# Varying a minibinder against YdfH

The target is the putative HTH-type transcriptional regulator YdfH from Roseobacteraceae.

Target sequence: MSTSVDLVYEQVRQMAANFEFKPAERINESELSKRLGASRTPLREAMNRLTAEGLLVFEPGRGFFCQPLTPELVVHLYEVREALETAAIRAAVERASDDHIAAISEFLADTADRYADGTPTKEIVRLDEEFHLMIAELSSNPELVNMIKLTYERIRYVRWIAMRERIDITHSAHLHIFEALENRDAHAAEERMRTHIKTHNAEATEIVGKAYSNLYVPQH

Starting binder sequence: MTKEEKRQASKAIIEKGLALAAQLRAQLDADGSPKNADSYESLDESEADVRAVKAEFDENGGISEQSDGALQFSALILGFEIVQFEKRMAR

Here is the predicted structure of the unmutated complex.
Amino acid sequence: MSTSVDLVYEQVRQMAANFEFKPAERINESELSKRLGASRTPLREAMNRLTAEGLLVFEPGRGFFCQPLTPELVVHLYEVREALETAAIRAAVERASDDHIAAISEFLADTADRYADGTPTKEIVRLDEEFHLMIAELSSNPELVNMIKLTYERIRYVRWIAMRERIDITHSAHLHIFEALENRDAHAAEERMRTHIKTHNAEATEIVGKAYSNLYVPQH
Amino acid sequence: MTKEEKRQASKAIIEKGLALAAQLRAQLDADGSPKNADSYESLDESEADVRAVKAEFDENGGISEQSDGALQFSALILGFEIVQFEKRMAR
């Protein structure tokens, strides 16, 4: 019973993360209250939490909006991703049990066939996120896990576009990272994770930068 | 920025967004690859958003700040799709 706000929070969080609310869209609180079967008070509490976490923005006199997605924000969120995930894998090397590391090995083996041209990109993005979150869980730091998850949710759309042409190398990059984790080599694990994320950051930055230039370059 | 300058900027982005959608659709249609399924989905969603904002603009002579944000995002997504498509073709 004390989790009514927690349930509403998770529902609204998933709607924002899956772009049922588009960036910069105003959230209709009355319609959302009806849809979720939630009264105003727990809904407002949930939305205030999401605002503090950066998924929503509150504008006095205008209400709640889904956070706008800008090129600068995307670049900054990839920098945050790098810092958090390298810290997470370093902690995982130190703290993870052999059984939990073996669970990641099983996941990678079970999903290897999914990294193929016929698989929808949304599925590939989900598998990638799951791998990274499994490593984050091995840090035994729930605060770190939550920050990483929020970062992924805020950049998911750009990742979905950027990953379409990298399907064939994603699984091999994960195996490379996992090898360092399995060997308990903290330095290699950090470097392989950093390189993986930096490669994706560079691609996302190029796409975002070129698209932004195309949109605002004066016509001839 | 004056009200008229803001109005003209919104109109320019709407027109650009529709042009980007048409460009992307022509590129995807000419390519014909089943790899384009995700791009078509993104194209259809973003174009619909731009057209909804255009309808608001045509009815009201301007758009809300909320619609401006959605317009900027949808036009940017169309740009992302074009850049990614052209990178794939350059390989």

All structures and effects on binding here are computed, reflecting how a structure prediction model judges the interface, and none is measured.

## Step 1: F73D

On binder helix 3, F73 rests against the target's P23 and Y157. From what the model says, F73D likely has no real effect on binding. The aspartate touches target A24 and hydrogen-bonds to the backbone of E25, so a polar contact may be compensating for the lost ring. The starting sequence remains the working design.

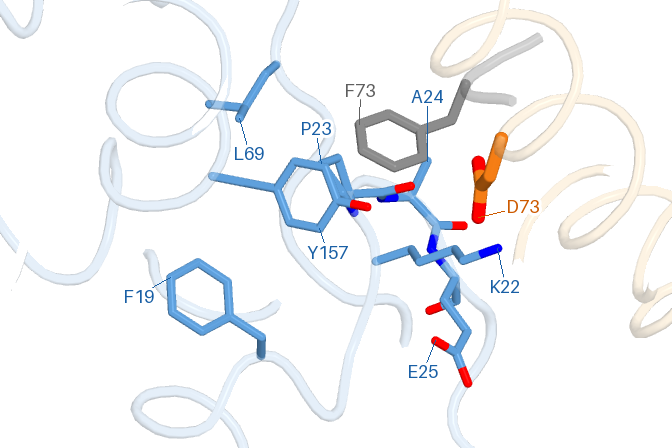
F73D, with the old side chain gray, the new one orange, and target residues including P23, A24, E25 and Y157 blue. Dashes in these pictures mark polar contacts in a single prediction; only those that persist from model to model count as bonds in the text.

## Step 2: D38E

D38, on binder helix 2, hydrogen-bonds to the side chain and backbone of target T121 and lies against W160 and R164. Checked in silico, D38E looks like an upgrade, and it enters the working design. The glutamate keeps both bonds to T121 and trades the packing for a salt bridge with R164. The extra methylene plausibly helps the carboxylate reach both partners.

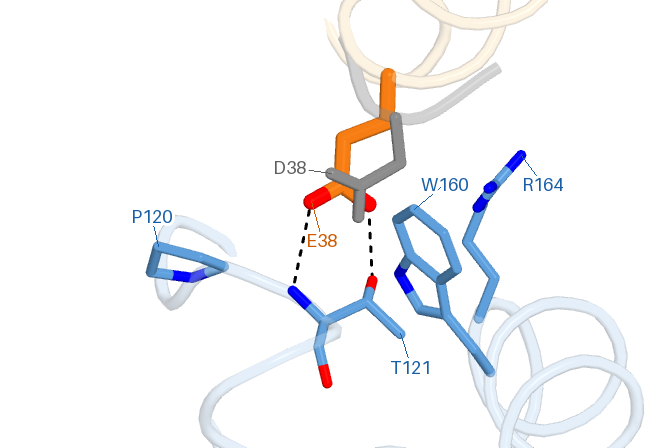
D38E beside target P120, T121, W160 and R164.

## Step 3: A70I

A70, on binder helix 3, makes no lasting contact with the target. Per the model, A70I probably does not alter affinity. The isoleucine finds no steady partner either, which may be why the added bulk counts for little here. The working design keeps alanine.

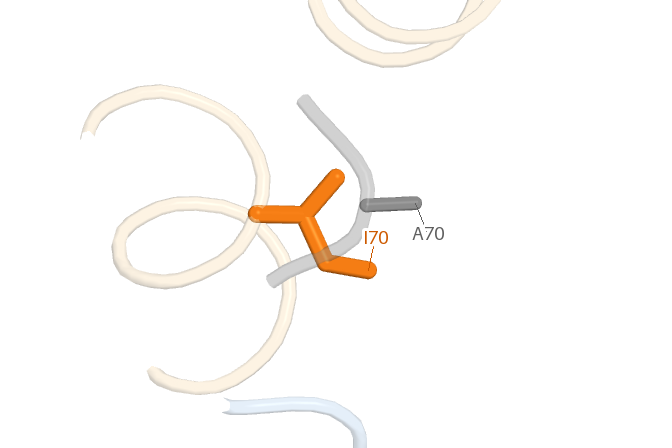
A70I, with no target residue near enough to be drawn.

## Step 4: G79Y

G79, on binder helix 3, only grazes target A211. With G79Y, the binder is predicted to bind less strongly than the working design, so glycine stays.

The tyrosine meets target K210, A211 and N214 and hydrogen-bonds to N214. However, binder L76, I77 and V83 lose their respective contacts with target Y212, Y157 and I207. I suspect the ring acts as a wedge where the helices approach closely, disturbing its neighbors' fit.

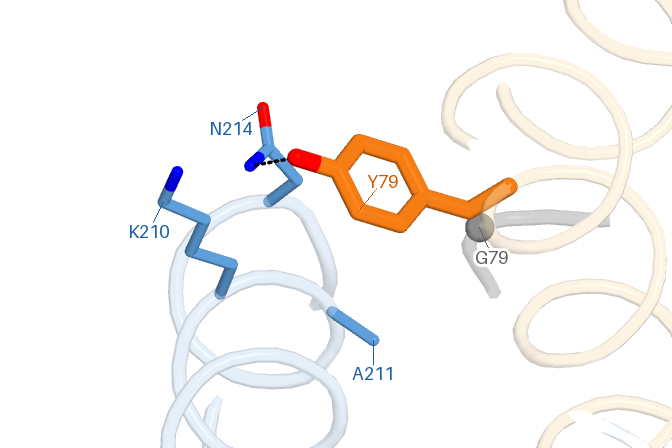
G79Y beside target K210, A211 and N214.

## Step 5: Q84F and R91Y

Q84, on binder helix 3, hydrogen-bonds to target R164 and the backbone of I161, while the binder's terminal R91 forms a salt bridge with target E165. Q84F with R91Y yields a binder predicted to grip far less firmly than the working design, and neither is kept.

F84 lies against target R164 and E165 without those hydrogen bonds, and Y91 has no stable partner. Aromatic rings seem a poor match for this charged patch, though the loss cannot be divided between the two mutations.

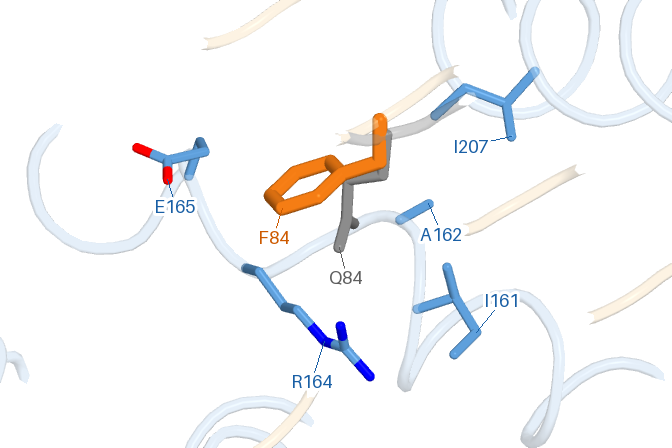
Q84F among target residues including I161, R164 and E165.

## Step 6: E38T and V83L

Binder E38 links target T121 and R164, and V83 on binder helix 3 sits against target I207, K210 and A211. One would expect the variant with E38T and V83L to bind much more weakly than the working design, which stands.

T38 touches target W160 and R164 but loses the salt bridge and both bonds to T121. L83 loses I207, and several other contacts along binder helix 3 lapse. Removing the carboxylate or crowding the helix with leucine could each be responsible.

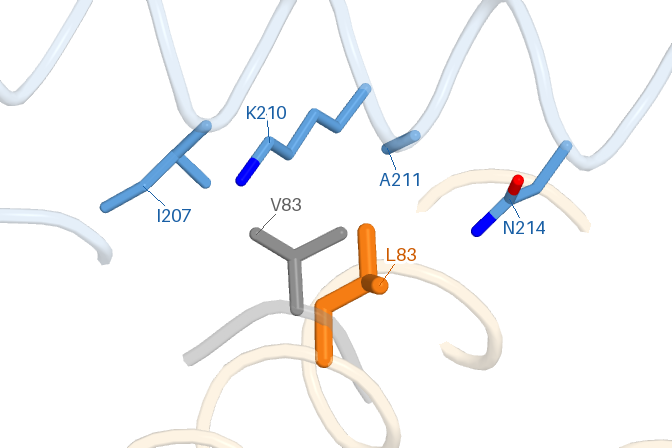
V83L beside target I207, K210, A211 and N214.

## Step 7: Q72Y

Q72, on binder helix 3, lies against target Y216 and hydrogen-bonds to it. From what the model says, Q72Y likely diminishes binding, so glutamine stays. The tyrosine gives up Y216 and merely brushes target L215, which also loses contact with binder A75. A rigid ring probably cannot place its polar group where the flexible amide does.

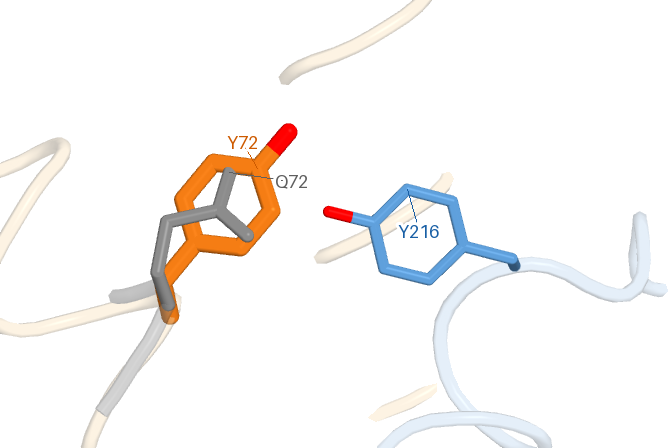
Q72Y beside target Y216.

## Step 8: S74A and Q84R

On binder helix 3, S74 just reaches target K22, and Q84 hydrogen-bonds to target I161 and R164. Checked in silico, S74A with Q84R looks like a wash, and the working design is unchanged.

A74 makes no steady contact. R84 lies along target I161, R164, E165 and I207 and forms a salt bridge with E165. That gain may be offset by the lost hydrogen bonds and the nearby positive charge of R164.

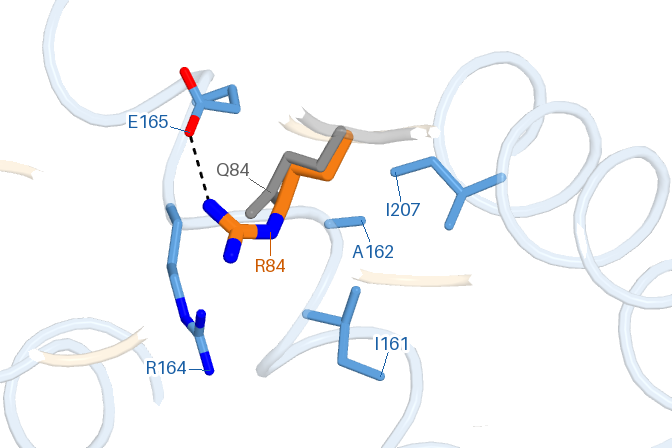
Q84R among target residues including I161, R164, E165 and I207.

## Step 9: F80M

F80, on binder helix 3, occupies a hydrophobic patch formed by target Y157, I161, I207, V208 and A211. Per the model, F80M probably boosts affinity by a wide margin, and it joins the working design.

Methionine keeps most of those partners, exchanging Y157 for V158. Over on helix 2, binder E38 gains contact with target P120 and hydrogen bonds to W160 and the K122 backbone. My reading is that a flexible side chain fits this patch better than a rigid ring and lets the binder settle.

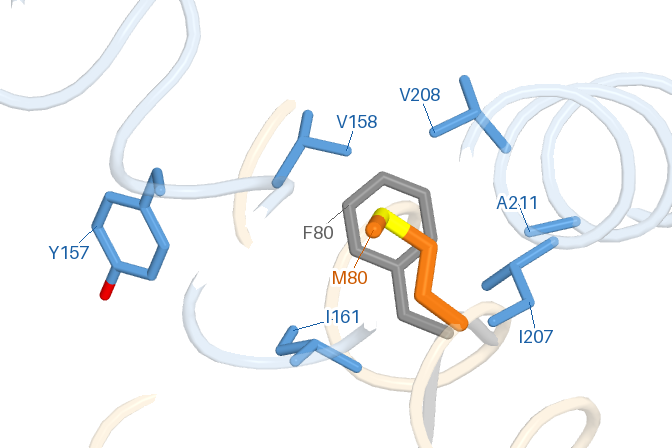
F80M among target Y157, V158, I161, I207, V208 and A211.

## Step 10: A70I and I77A

Binder A70 still has no steady partner, while I77, two turns along helix 3, touches target Y157 and I161. With A70I and I77A, the binder is predicted to bind more strongly, and both are carried forward.

I70 now reaches target E25, A77 only skims Y157, and binder M80 adds contacts with target L69 and Y157. Binder E38 trades its recent gains for the salt bridge to target R164. Trimming position 77 may make room for the methionine to seat. Still, A70I was neutral alone only before F80M, so neither mutation can claim the credit.

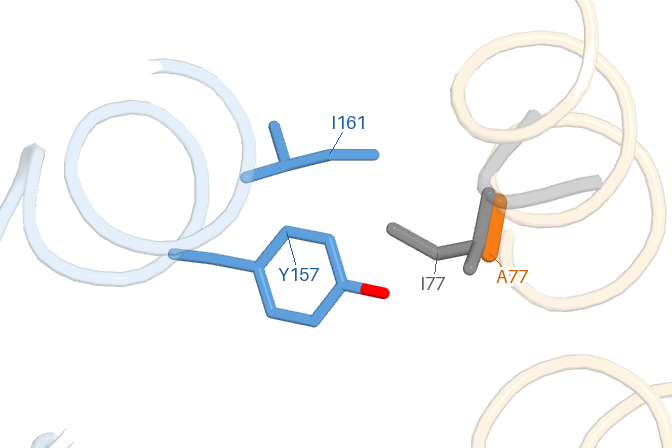
I77A beside target Y157 and I161.

## Step 11: E45Q

E45, on binder helix 2, forms a salt bridge with target K22. E45Q yields a binder predicted to grip about as firmly as the working design, and it is not adopted. The glutamine scarcely reaches K22, and the bridge from binder E38 to target R164 also disappears. Neither ion pair seems essential, perhaps because water competes for these charges.

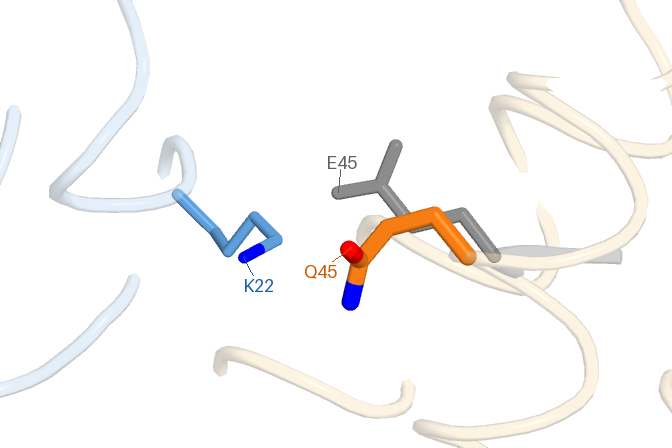
E45Q beside target K22.

## Step 12: L20H and E38D

L20, on binder helix 1, grazes target N214, and binder E38 holds target T121 and R164. One would expect the variant with L20H and E38D to bind about as tightly as the working design, which stays.

H20 has no lasting contact. D38 keeps both bonds to T121 and loses the salt bridge, while binder E41 pairs with target K122 and binder S42 engages target Y157 and W160. These additions may compensate, so glutamate's advantage in step 2 could depend on the surrounding sequence.

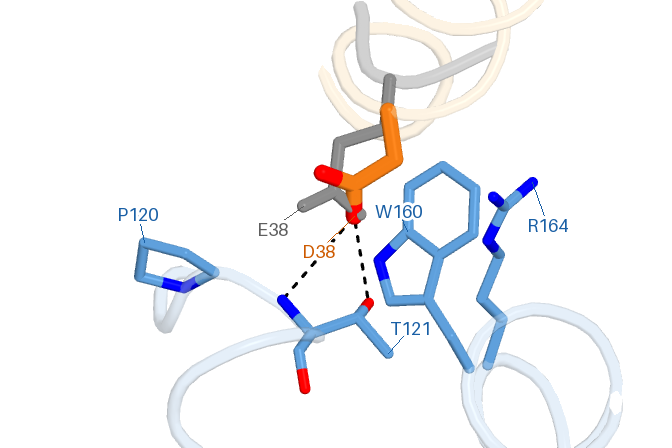
E38D beside target P120, T121, W160 and R164.

## Step 13: E45L and Q84V

Binder E45 pairs with target K22, and binder Q84 now rests against target I161 and I207. From what the model says, E45L with Q84V likely diminishes binding severely, and both are dropped.

The model cannot place this variant reliably, so contacts offer no explanation. Losing the charge at 45 was tolerated in step 11, which casts suspicion on the short, branched valine, but the leucine is untested alone.

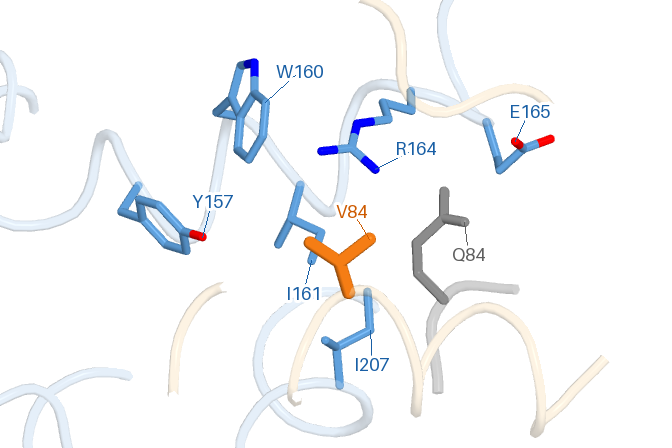
Q84V, with the variant laid onto the earlier design's pose, near target residues including I161, R164, E165 and I207.

## Step 14: F73Y and R91M

Binder F73 touches target K22, P23 and Y157, and binder R91 hydrogen-bonds to the backbone of target E165, close to the like charge of R166. Checked in silico, F73Y with R91M looks like a downgrade, and the working design stands.

Y73 keeps its neighbors and adds target F19. M91 hardly reaches E165, and binder K87 loses its salt bridge to target E203. Weaker polar contacts at the binder's C-terminus are a plausible cause, although a cost for burying the new hydroxyl cannot be excluded.

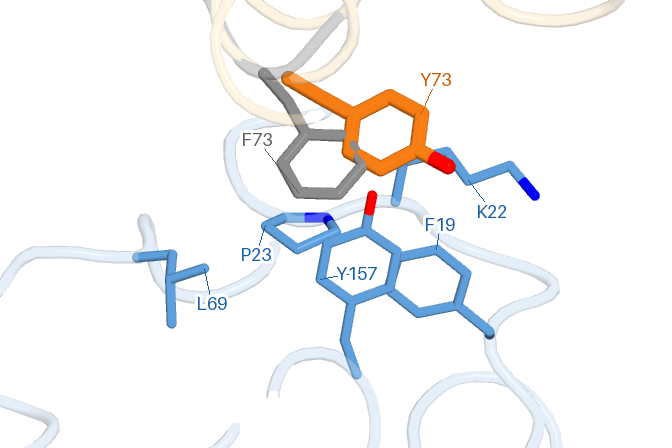
F73Y among target F19, K22, P23, L69 and Y157.

## Step 15: E45N and R91K

Binder E45 pairs with target K22, and binder R91 bonds to the backbone of target E165. Per the model, E45N with R91K probably leaves affinity unchanged, and neither is adopted. N45 loses touch with the target, while K91 forms a salt bridge with E165. This fits a dispensable charge at 45 and a terminus that accepts either basic residue.

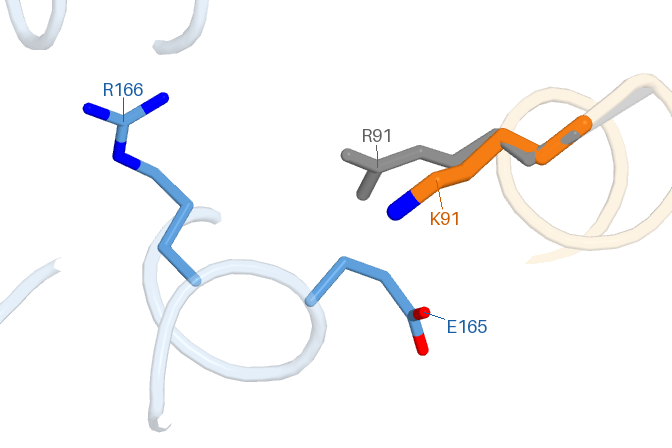
R91K beside target E165 and R166.

## What this target wants from a binder

The best design is the one from step 10, carrying D38E, A70I, I77A and F80M. It is predicted to bind far better than the start, with a confidently modelled interface.

Final binder sequence: MTKEEKRQASKAIIEKGLALAAQLRAQLDADGSPKNAESYESLDESEADVRAVKAEFDENGGISEQSDGILQFSALALGMEIVQFEKRMAR

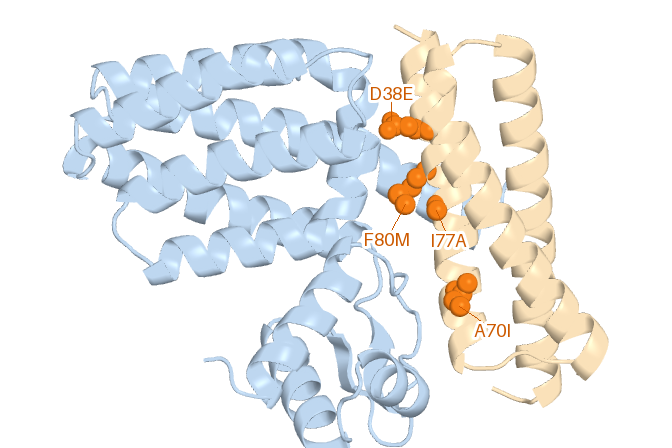
The final complex, with the target pale blue, the binder pale orange, and side chains that differ from the start as orange spheres.

Binder helix 3 carries most of the interface, with L76, M80 and V83 covering the hydrophobic surface around target L69, Y157, I207 and A211. The predictions favor fit over bulk here: methionine over phenylalanine at 80, glycine over tyrosine at 79, and alanine at 77 together with isoleucine at 70.

Around that core, they favor a carboxylate at binder position 38 for target T121, with glutamate matching or beating aspartate, and glutamine at binder 72 for target Y216. Near target E165, they favor a long polar side chain at binder 84 and a basic one at 91, though that evidence comes from paired mutations. Binder position 45 tolerates losing its charge, and 73 accepts aspartate.

The predictions argue against tyrosine at binder positions 72 and 79. More tentatively, since each appears only in a losing pair, they disfavor phenylalanine or valine at 84, tyrosine or methionine at 91, and threonine at 38 combined with leucine at 83.